# Nanobody edits against bacterial ribonuclease H

A tyrosine on an accessible β-strand is the landmark of this site on bacterial ribonuclease H, the enzyme that cleaves the RNA of RNA–DNA hybrids. All structures and binding effects described here came from computation, with none measured experimentally.

Target sequence: MRTSEEQSAADAEQESPTRSVVIYTDGACSGNPGPGGWGAVLRYGEHDKELYGGEARTTNNRMELMAAIMALEALKRPLSVRLHTDSTYVRNGITSWIHGWKRSGWRTRDRKPVKNADLWQRLDAIAARHDIEWRWVRGHNGDAGNERADALACRGRDEARAG

Starting nanobody: EVQLVESGGGVVQPGGSLRLSCAASGFTISDYVLYWYRQAAGIERELIASITFDGSTAYADSVKGRFTISRDNSENTMYLQMNSLRAEDTGLYYCVKQSGSIIGDVIRYSGLHWGQGTLVTVSS

In silico complex, binder last:
Amino acid sequence: MRTSEEQSAADAEQESPTRSVVIYTDGACSGNPGPGGWGAVLRYGEHDKELYGGEARTTNNRMELMAAIMALEALKRPLSVRLHTDSTYVRNGITSWIHGWKRSGWRTRDRKPVKNADLWQRLDAIAARHDIEWRWVRGHNGDAGNERADALACRGRDEARAG
Amino acid sequence: EVQLVESGGGVVQPGGSLRLSCAASGFTISDYVLYWYRQAAGIERELIASITFDGSTAYADSVKGRFTISRDNSENTMYLQMNSLRAEDTGLYYCVKQSGSIIGDVIRYSGLHWGQGTLVTVSS
């Protein structure tokens, strides 16, 4: 990892030569499909921003994708990002499947869209704007950020169920 | 009150062009990610273009190179320039905004706010 030699005074003042936005994400869903929610915590220095949302009829994988998408779309400018997720689905997509999907025009062999192609295309587009280091974490590992993102996701799911 | 009003739809021959407008009121368009969706013959709406806070854009592969999303912050209006139109571009086109509300120090997103749509027909 390389430190940029052209750091802004505001950004360099609070940390080592390169400061990243640290993002924690999580999704939750009761059923498949069913009420679901997503949550994200964004940290930049000592500043936190918390985001969440929900849908009455969705899946856990869609909520995991939504958490990453919404967190990245919330960033006001291109940034260095360290993004944490415990989703094996997101991990496999980012590290492996997406390359084939782009080559196939986001279609399966029977000409149907790849599952969740709408969200994958959205994630691919917004992720390209930022310099992202993906961190694959175990769920419920005791990290306060991961636990808070889980709580936000559950809140979104519960509100979507009630609503 | 948030409103999104699409206009500029119509009937056009294959290969032609149209420019859609989305006049927004009740919010500042540069404060949100905005989208164009379309719903063609079939049952599923398709995200075709998006524009972010700093003006960065993204496109579905089906329209890339032919469609251009843009905005004019002074007029609080988003546009979709559609060139080289094809029959498969026929559909109802929606201007779409993320909805959100502040609950203390937490931002709650409650889905999408949709315009009424404007119909585009590409007829041979």
């Amino acid at each position: 990892m390389r430190t940029s030699e052209e750091q802004s005074a505001a950004d360099a003042e609070q940390e080592s030569p390169t400061r990243s936005v640290v993002i924690y994400t999580d999704g939750a869903c009761s059923g498949n499909p069913g009420p679901g929610g997503w949550g994200a915590v964004l940290r930049y220095g000592e500043h936190d921003k918390e985001l969440y949302g929900g849908e009455a009829r969705t899946t856990n994988n869609r909520m995991e994708l939504m958490a990453a998408i919404m967190a990245l779309e919330a960033l006001k400018r291109p940034l260095s990002v360290r993004l944490h997720t415990d989703s094996t689905y997101v991990r496999n997509g980012i590290t492996s499947w997406i390359h084939g999907w782009k080559r196939s025009g986001w279609r399966t062999r029977d000409r149907k869209p790849v599952k969740n192609a709408d969200l994958w295309q959205r994630l691919d587009a917004i992720a390209a704007r930022h310099d992202i280091e993906w961190r694959w974490v175990r769920g419920h590992n005791g990290d306060a950020g991961n636990e808070r993102a889980d709580a936000l996701a559950c809140r979104g799911r519960d509100e979507a169920r009630a609503g | 009150e948030v409103q999104l009003v699409e206009s500029g739809g119509g009937v056009v021959q294959p290969g032609g062009s149209l420019r859609l407008s989305c006049a927004a009121s009740g919010f500042t368009i540069s404060d949100y990610v905005l989208y164009w969706y379309r719903q063609a013959a079939g049952i599923e709406r398709e995200l075709i273009a998006s524009i972010t806070f700093d003006g960065s854009t993204a496109y579905a592969d089906s329209v890339k190179g032919r469609f251009t999303i843009s905005r004019d912050n002074s007029e609080n209006t988003m546009y979709l320039q559609m060139n080289s139109l094809r029959a498969e571009d026929t559909g109802l086109y929606y201007c779409v905004k993320q909805s959100g509300s502040i609950i203390g120090d937490v931002i709650r997103y409650s889905g999408l706010h949709w315009g009424q749509g404007t119909l585009v027909t590409v007829s041979s």

Numbering is sequential along each chain and follows no antibody scheme. In the starting design, the binder's CDR3 lay alongside that tyrosine, target Y52, with binder I107 and Y109 hydrogen-bonding to the strand backbone. In CDR1, Y35 hydrogen-bonded to the target's helical residues E73 and R122, while CDR2 met target A74, K76 and R129. Each mutant was made from and compared with the baseline, meaning the best design up to that point.

## S56N+R108Y

Swapping in S56N+R108Y left the nanobody a much weaker predicted binder. In the baseline, S56 of CDR2 rested against target R129, and R108 of CDR3 lay on target Y52 while forming a salt bridge with E159. The mutant could not be placed reliably on the target. Tyrosine lacks the charge for that bridge, a plausible cost, although the two edits were not separated.

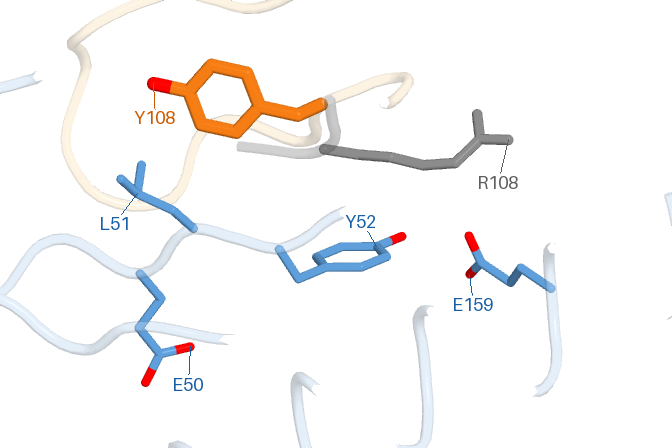
R108Y laid onto the earlier design's pose, with the old side chain gray, the new one orange, and target E50, L51, Y52 and E159 blue. Only one of the repeated predictions is pictured each time, with dashes for its possible hydrogen bonds; the text goes by what most predictions agree on, which may be fewer bonds.

## F53M+Y109K

Carrying F53M+Y109K, the binder formed a modelled interaction far weaker than the baseline's. F53 in CDR2 had contacted target A74 and K76, and Y109 in CDR3 had nestled against target W38, L51 and M70. No dependable complex emerged with both rings gone. A charged lysine probably suited that hydrophobic patch poorly, but F53M may have contributed too.

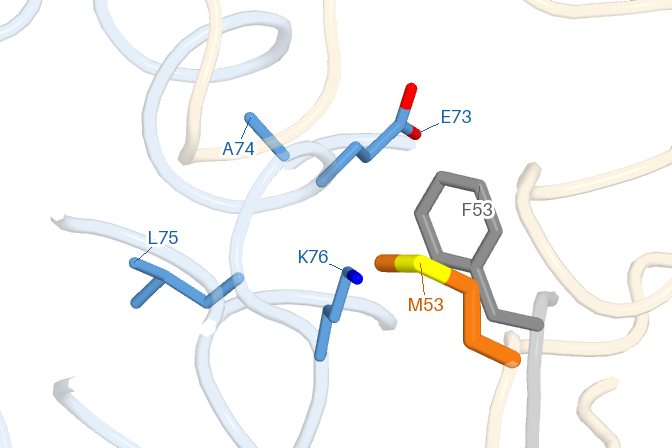
F53M beside target E73, A74, L75 and K76.

## T57S+R108K

Adding T57S+R108K was predicted to make binding tighter, and both edits entered the baseline. In CDR2, T57 had made no steady contact, whereas S57 lightly touched target R129. K108 preserved the arginine's packing against target Y52 and its salt bridge with E159.

Elsewhere, the binder's framework residue D61 gained a salt bridge with target K102 but also approached the like-charged D124, and binder D54 lost its bridge to target R129. These mixed changes did not single out a cause.

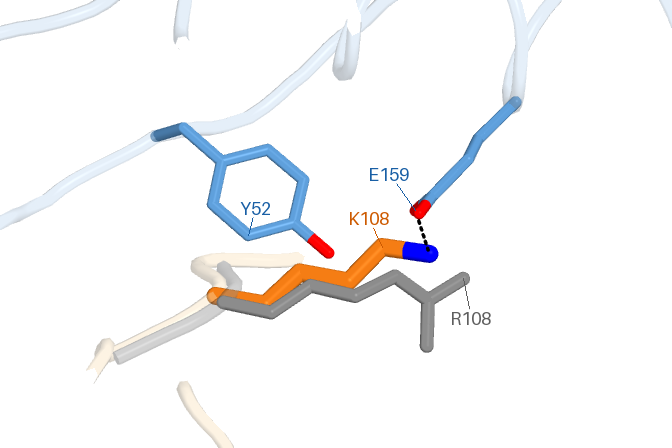
R108K with target Y52 and E159.

## V106L

Assessed against the target, V106L showed a loss in predicted affinity. Both valine and leucine at this CDR3 position leaned on target E50 and Y52, and neighbouring binder D105 even gained a backbone hydrogen bond with E50. The contacts did not explain the loss. One possibility is that β-branched valine better supported the extended backbone used for strand pairing.

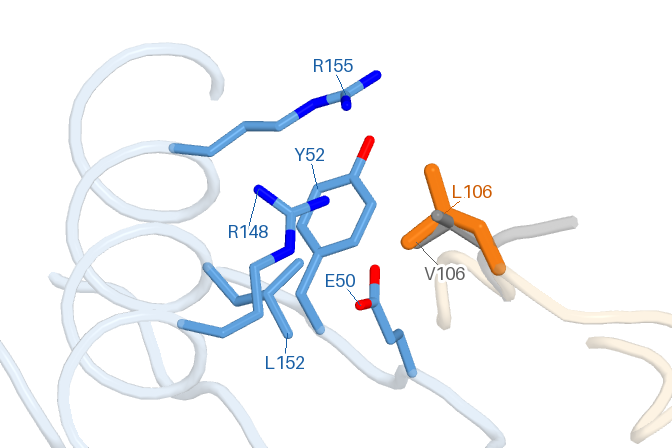
V106L with target E50, Y52, R148, L152 and R155.

## S50T+I107V

For the S50T+I107V mutant, computed affinity improved, and both edits were carried forward. Binder position 50, in CDR2, had no persistent target contact before or after. In CDR3, V107 kept the backbone hydrogen bonds to target E50 and Y52 and the contact with L51, but gave up isoleucine's contact with K49.

Binder I102 now hydrogen-bonded through its backbone to target K49 and touched K76, and binder D105 paired with the backbone of target E50. Binder Q98 lost a hydrogen bond to target E73. The smaller valine may have let the loop settle more closely, though an indirect effect of S50T could not be excluded.

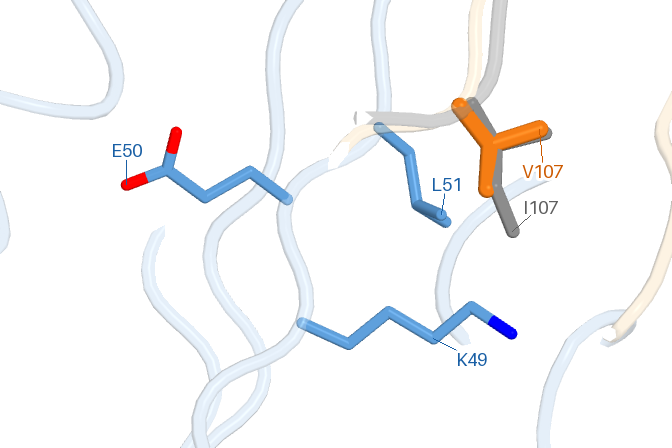
I107V alongside target K49, E50 and L51.

## V107R

Swapping in V107R made the nanobody a weaker binder in the prediction. Arginine retained the strand hydrogen bonds and the contact with target L51, but the binder shifted. Its I102 let go of target K49 and K76, and target R129 exchanged binder S57 for T52 and D54 as partners. A long, positive side chain near target K49 may have unsettled the loop.

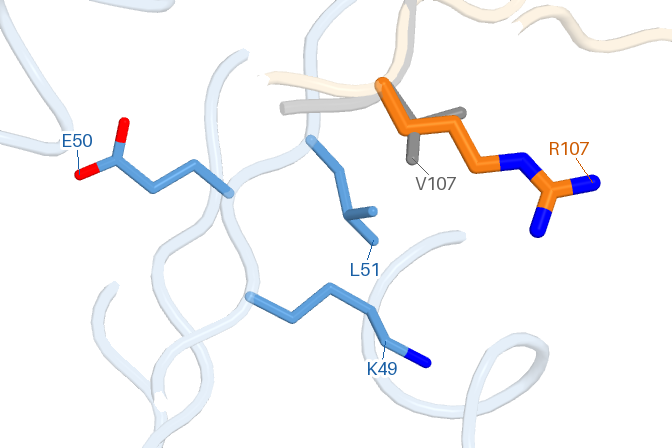
V107R alongside target K49, E50 and L51.

## I102E+K108R

With I102E+K108R, the binder's modelled interaction was weaker than the baseline's. In CDR3, E102 only grazed target K49, lacking isoleucine's backbone hydrogen bond to it and its packing against K76. The restored R108 met target Y52 and E159 just as lysine had. The contacts pointed toward position 102, but K108R also undid half of an earlier favorable pair, so either edit could have mattered.

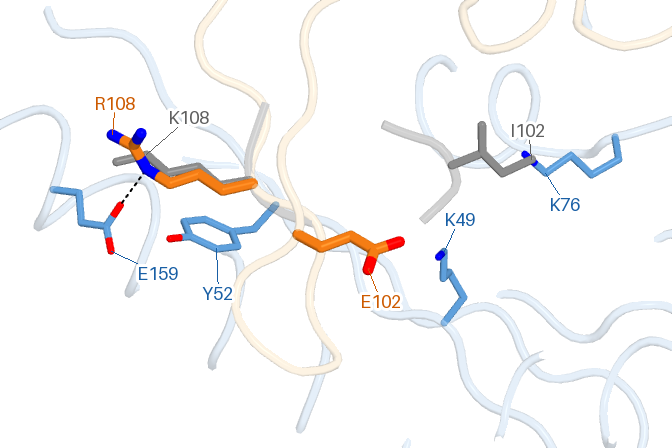
K108R and I102E with target K49, Y52, K76 and E159.

## Y35R

Introducing Y35R was predicted to weaken binding greatly. The CDR1 tyrosine had both packed against and hydrogen-bonded to target E73 and R122, and the mutant had no trustworthy bound arrangement. Arginine could in principle pair with the glutamate, but it would bring a positive charge close to R122 and remove the ring that apparently fitted both residues.

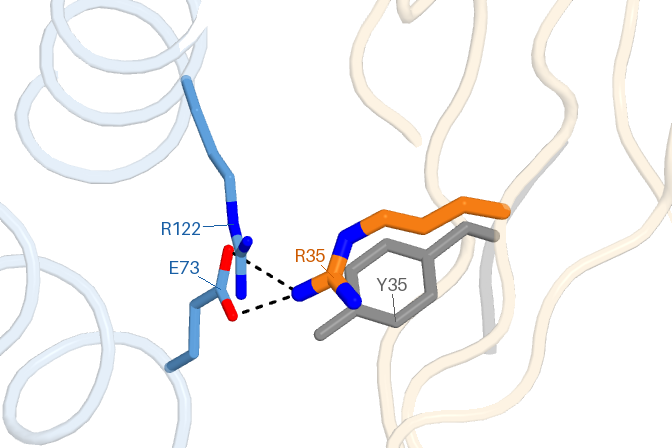
Y35R with target E73 and R122.

## F53Y

Mutant F53Y registered a loss in computed affinity. The CDR2 ring touched target A74, L75 and K76 with or without the hydroxyl. Around it, binder D54 traded contact with target R77 for a salt bridge with R129, and binder Q98 regained its hydrogen bond to target E73. Binder S57 and I102 lost their backbone hydrogen bonds to target R129 and K49, respectively. Accommodating the hydroxyl may have disturbed these surrounding contacts.

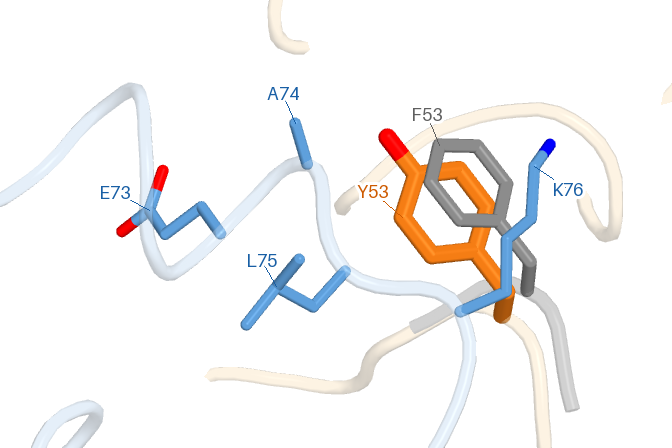
F53Y beside target E73, A74, L75 and K76.

## D54E+Y109M

For D54E+Y109M, predicted affinity declined sharply. In CDR2, D54 had made a backbone hydrogen bond with target K76 and touched both K76 and R77, whereas E54 kept only the K76 packing. M109 still reached target W38 and M70 and bonded to the Y52 backbone, but no longer contacted L51. A flexible methionine may have covered this patch less well than a broad ring, although its effect was not isolated.

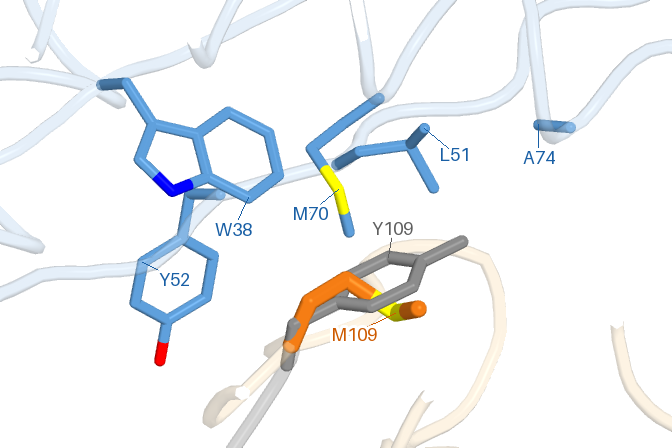
Y109M with target W38, L51, Y52, M70 and A74.

## S57E+G104W

Swapping in S57E+G104W produced a far weaker predicted binder, with no credible placement on the target. The backbone of binder S57 had hydrogen-bonded to target R129, and G104 in CDR3 had just brushed target K49. Tryptophan may have crowded the loop or prevented a turn that glycine allowed. Any attraction between the new glutamate and R129 was apparently not enough to rescue the pair.

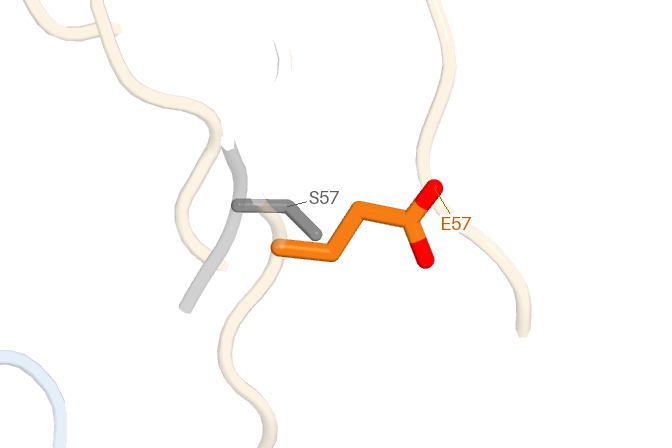
S57E, with no target residue close enough to be drawn.

## Y35E+I102E

Carrying Y35E+I102E, the binder had a much weaker computed interaction than the baseline. The edits replaced the tyrosine spanning target E73 and R122 and the isoleucine linking CDR3 to target K49 and K76. The resulting complex was too uncertain to assign contacts. Repulsion between binder E35 and target E73 was one plausible cause, along with lost packing at both positions.

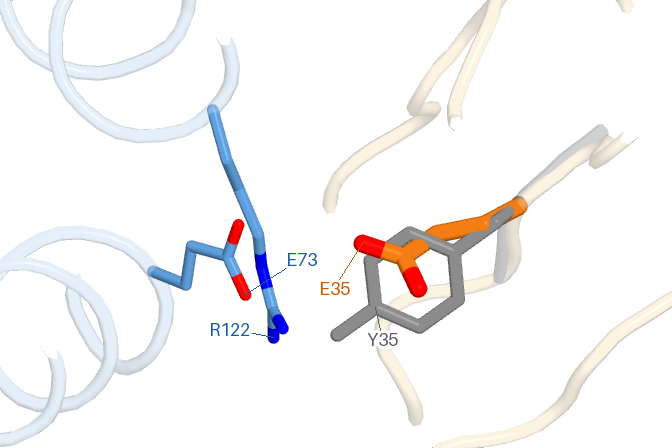
Y35E with target E73 and R122.

## I103S+V107K

Adding I103S+V107K weakened predicted binding. In CDR3, S103 lost isoleucine's faint contact with target K49. K107 maintained the strand pairing and the contact with target L51, but placed its positive charge near that of K49. Binder I102 lost its hold on target K49 and K76, while binder Q98 regained a hydrogen bond to target E73. The resemblance to V107R suggested that long, positive side chains suited position 107 poorly, though I103S may have shared the cost.

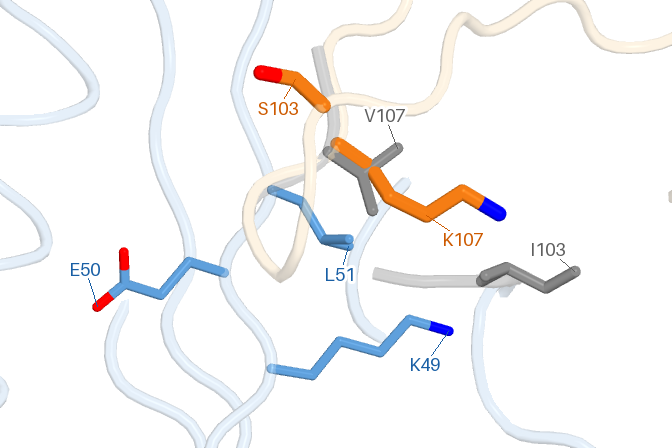
V107K and I103S with target K49, E50 and L51.

## D54G

Evaluated against the target, D54G gave a gain in predicted affinity and joined the baseline. Aspartate had contacted target K76 and R77 and made a backbone hydrogen bond with K76, whereas glycine only skimmed K76. Nearby, binder T52 gained a hydrogen bond to the K76 backbone, and binder F53 lost contact with target L75. Glycine's backbone freedom may have let CDR2 adopt a more comfortable turn, outweighing the contacts given up.

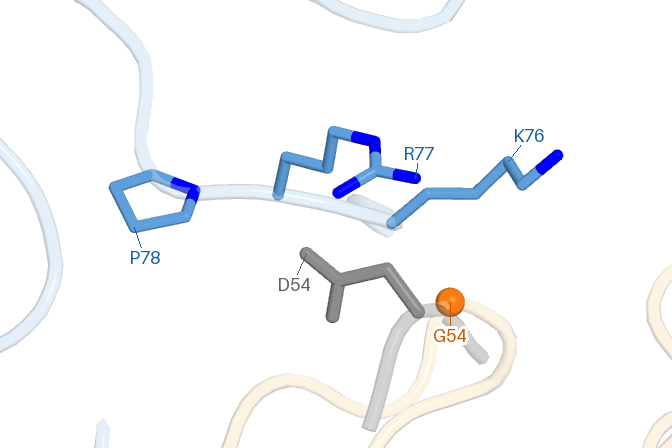
D54G beside target K76, R77 and P78.

## Y35E

For Y35E alone, computed affinity fell steeply, and no reliable bound structure was obtained. This showed that the edit was damaging in the model even without I102E. Since both arginine and glutamate fared badly here, target E73 and R122 probably favored a neutral ring able to pack against and hydrogen-bond to both.

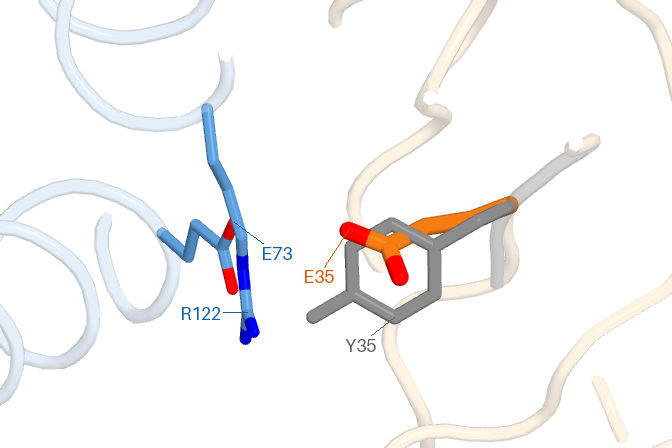
Y35E laid onto the earlier design's pose, with target E73 and R122.

## T52H

Swapping in T52H left the nanobody a much weaker binder by prediction. In CDR2, threonine's hydrogen bond to the backbone of target K76 gave way to histidine contacts with target E73, I126 and R129, including a hydrogen bond to R129. Binder A58 lost its contact with I126. The larger ring may have disrupted the seating of CDR2 despite making contacts of its own.

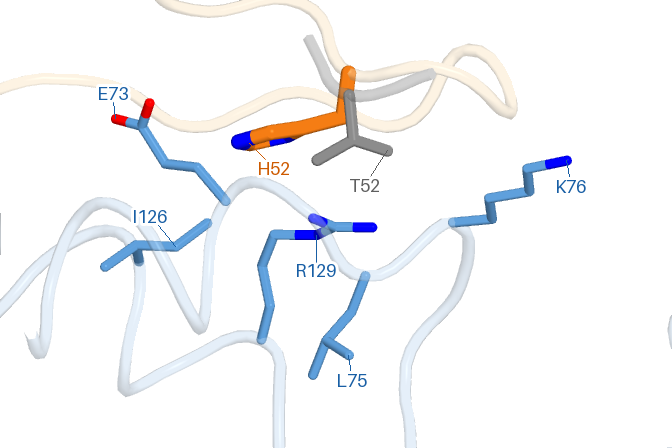
T52H with target E73, L75, K76, I126 and R129.

## S50T+D54G+T57S+I107V+R108K

The best design overall carried these five edits. It was predicted to bind far better than the starting nanobody, and its interface was modelled with confidence.

Final nanobody: EVQLVESGGGVVQPGGSLRLSCAASGFTISDYVLYWYRQAAGIERELIATITFGGSSAYADSVKGRFTISRDNSENTMYLQMNSLRAEDTGLYYCVKQSGSIIGDVVKYSGLHWGQGTLVTVSS

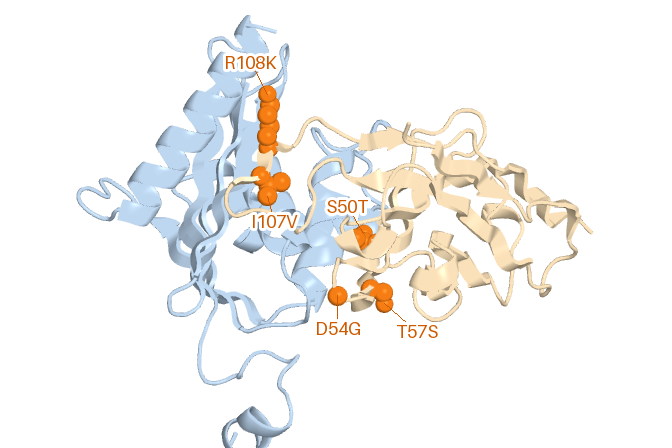
The whole final complex, with the target pale blue, the binder pale orange, and side chains that differ from the start as orange spheres.

## What this target wants from a binder

The predictions favored a CDR3 paired with the backbone of target E50 and Y52 through binder positions 105, 107 and 109. Compact valines suited 106 and 107. The best design also had tyrosine at 109 against target W38, L51 and M70, a positive side chain at 108 for target E159, and isoleucine at 102 against target K76, although those three positions were only varied in paired edits.

In CDR1, the clearest preference was for tyrosine at 35, spanning target E73 and R122. In CDR2, the predictions favored threonine at 52 bonding to the backbone of target K76, phenylalanine at 53 against target A74, and glycine at 54, with small residues at 56–58 beside target R129.

They disfavored either charge at binder 35, histidine at 52, an added hydroxyl at 53, leucine at 106, and long, positive side chains at 107 near target K49. The edits that were kept were conservative or made the side chain smaller, and extra contacts alone did not ensure better predicted binding.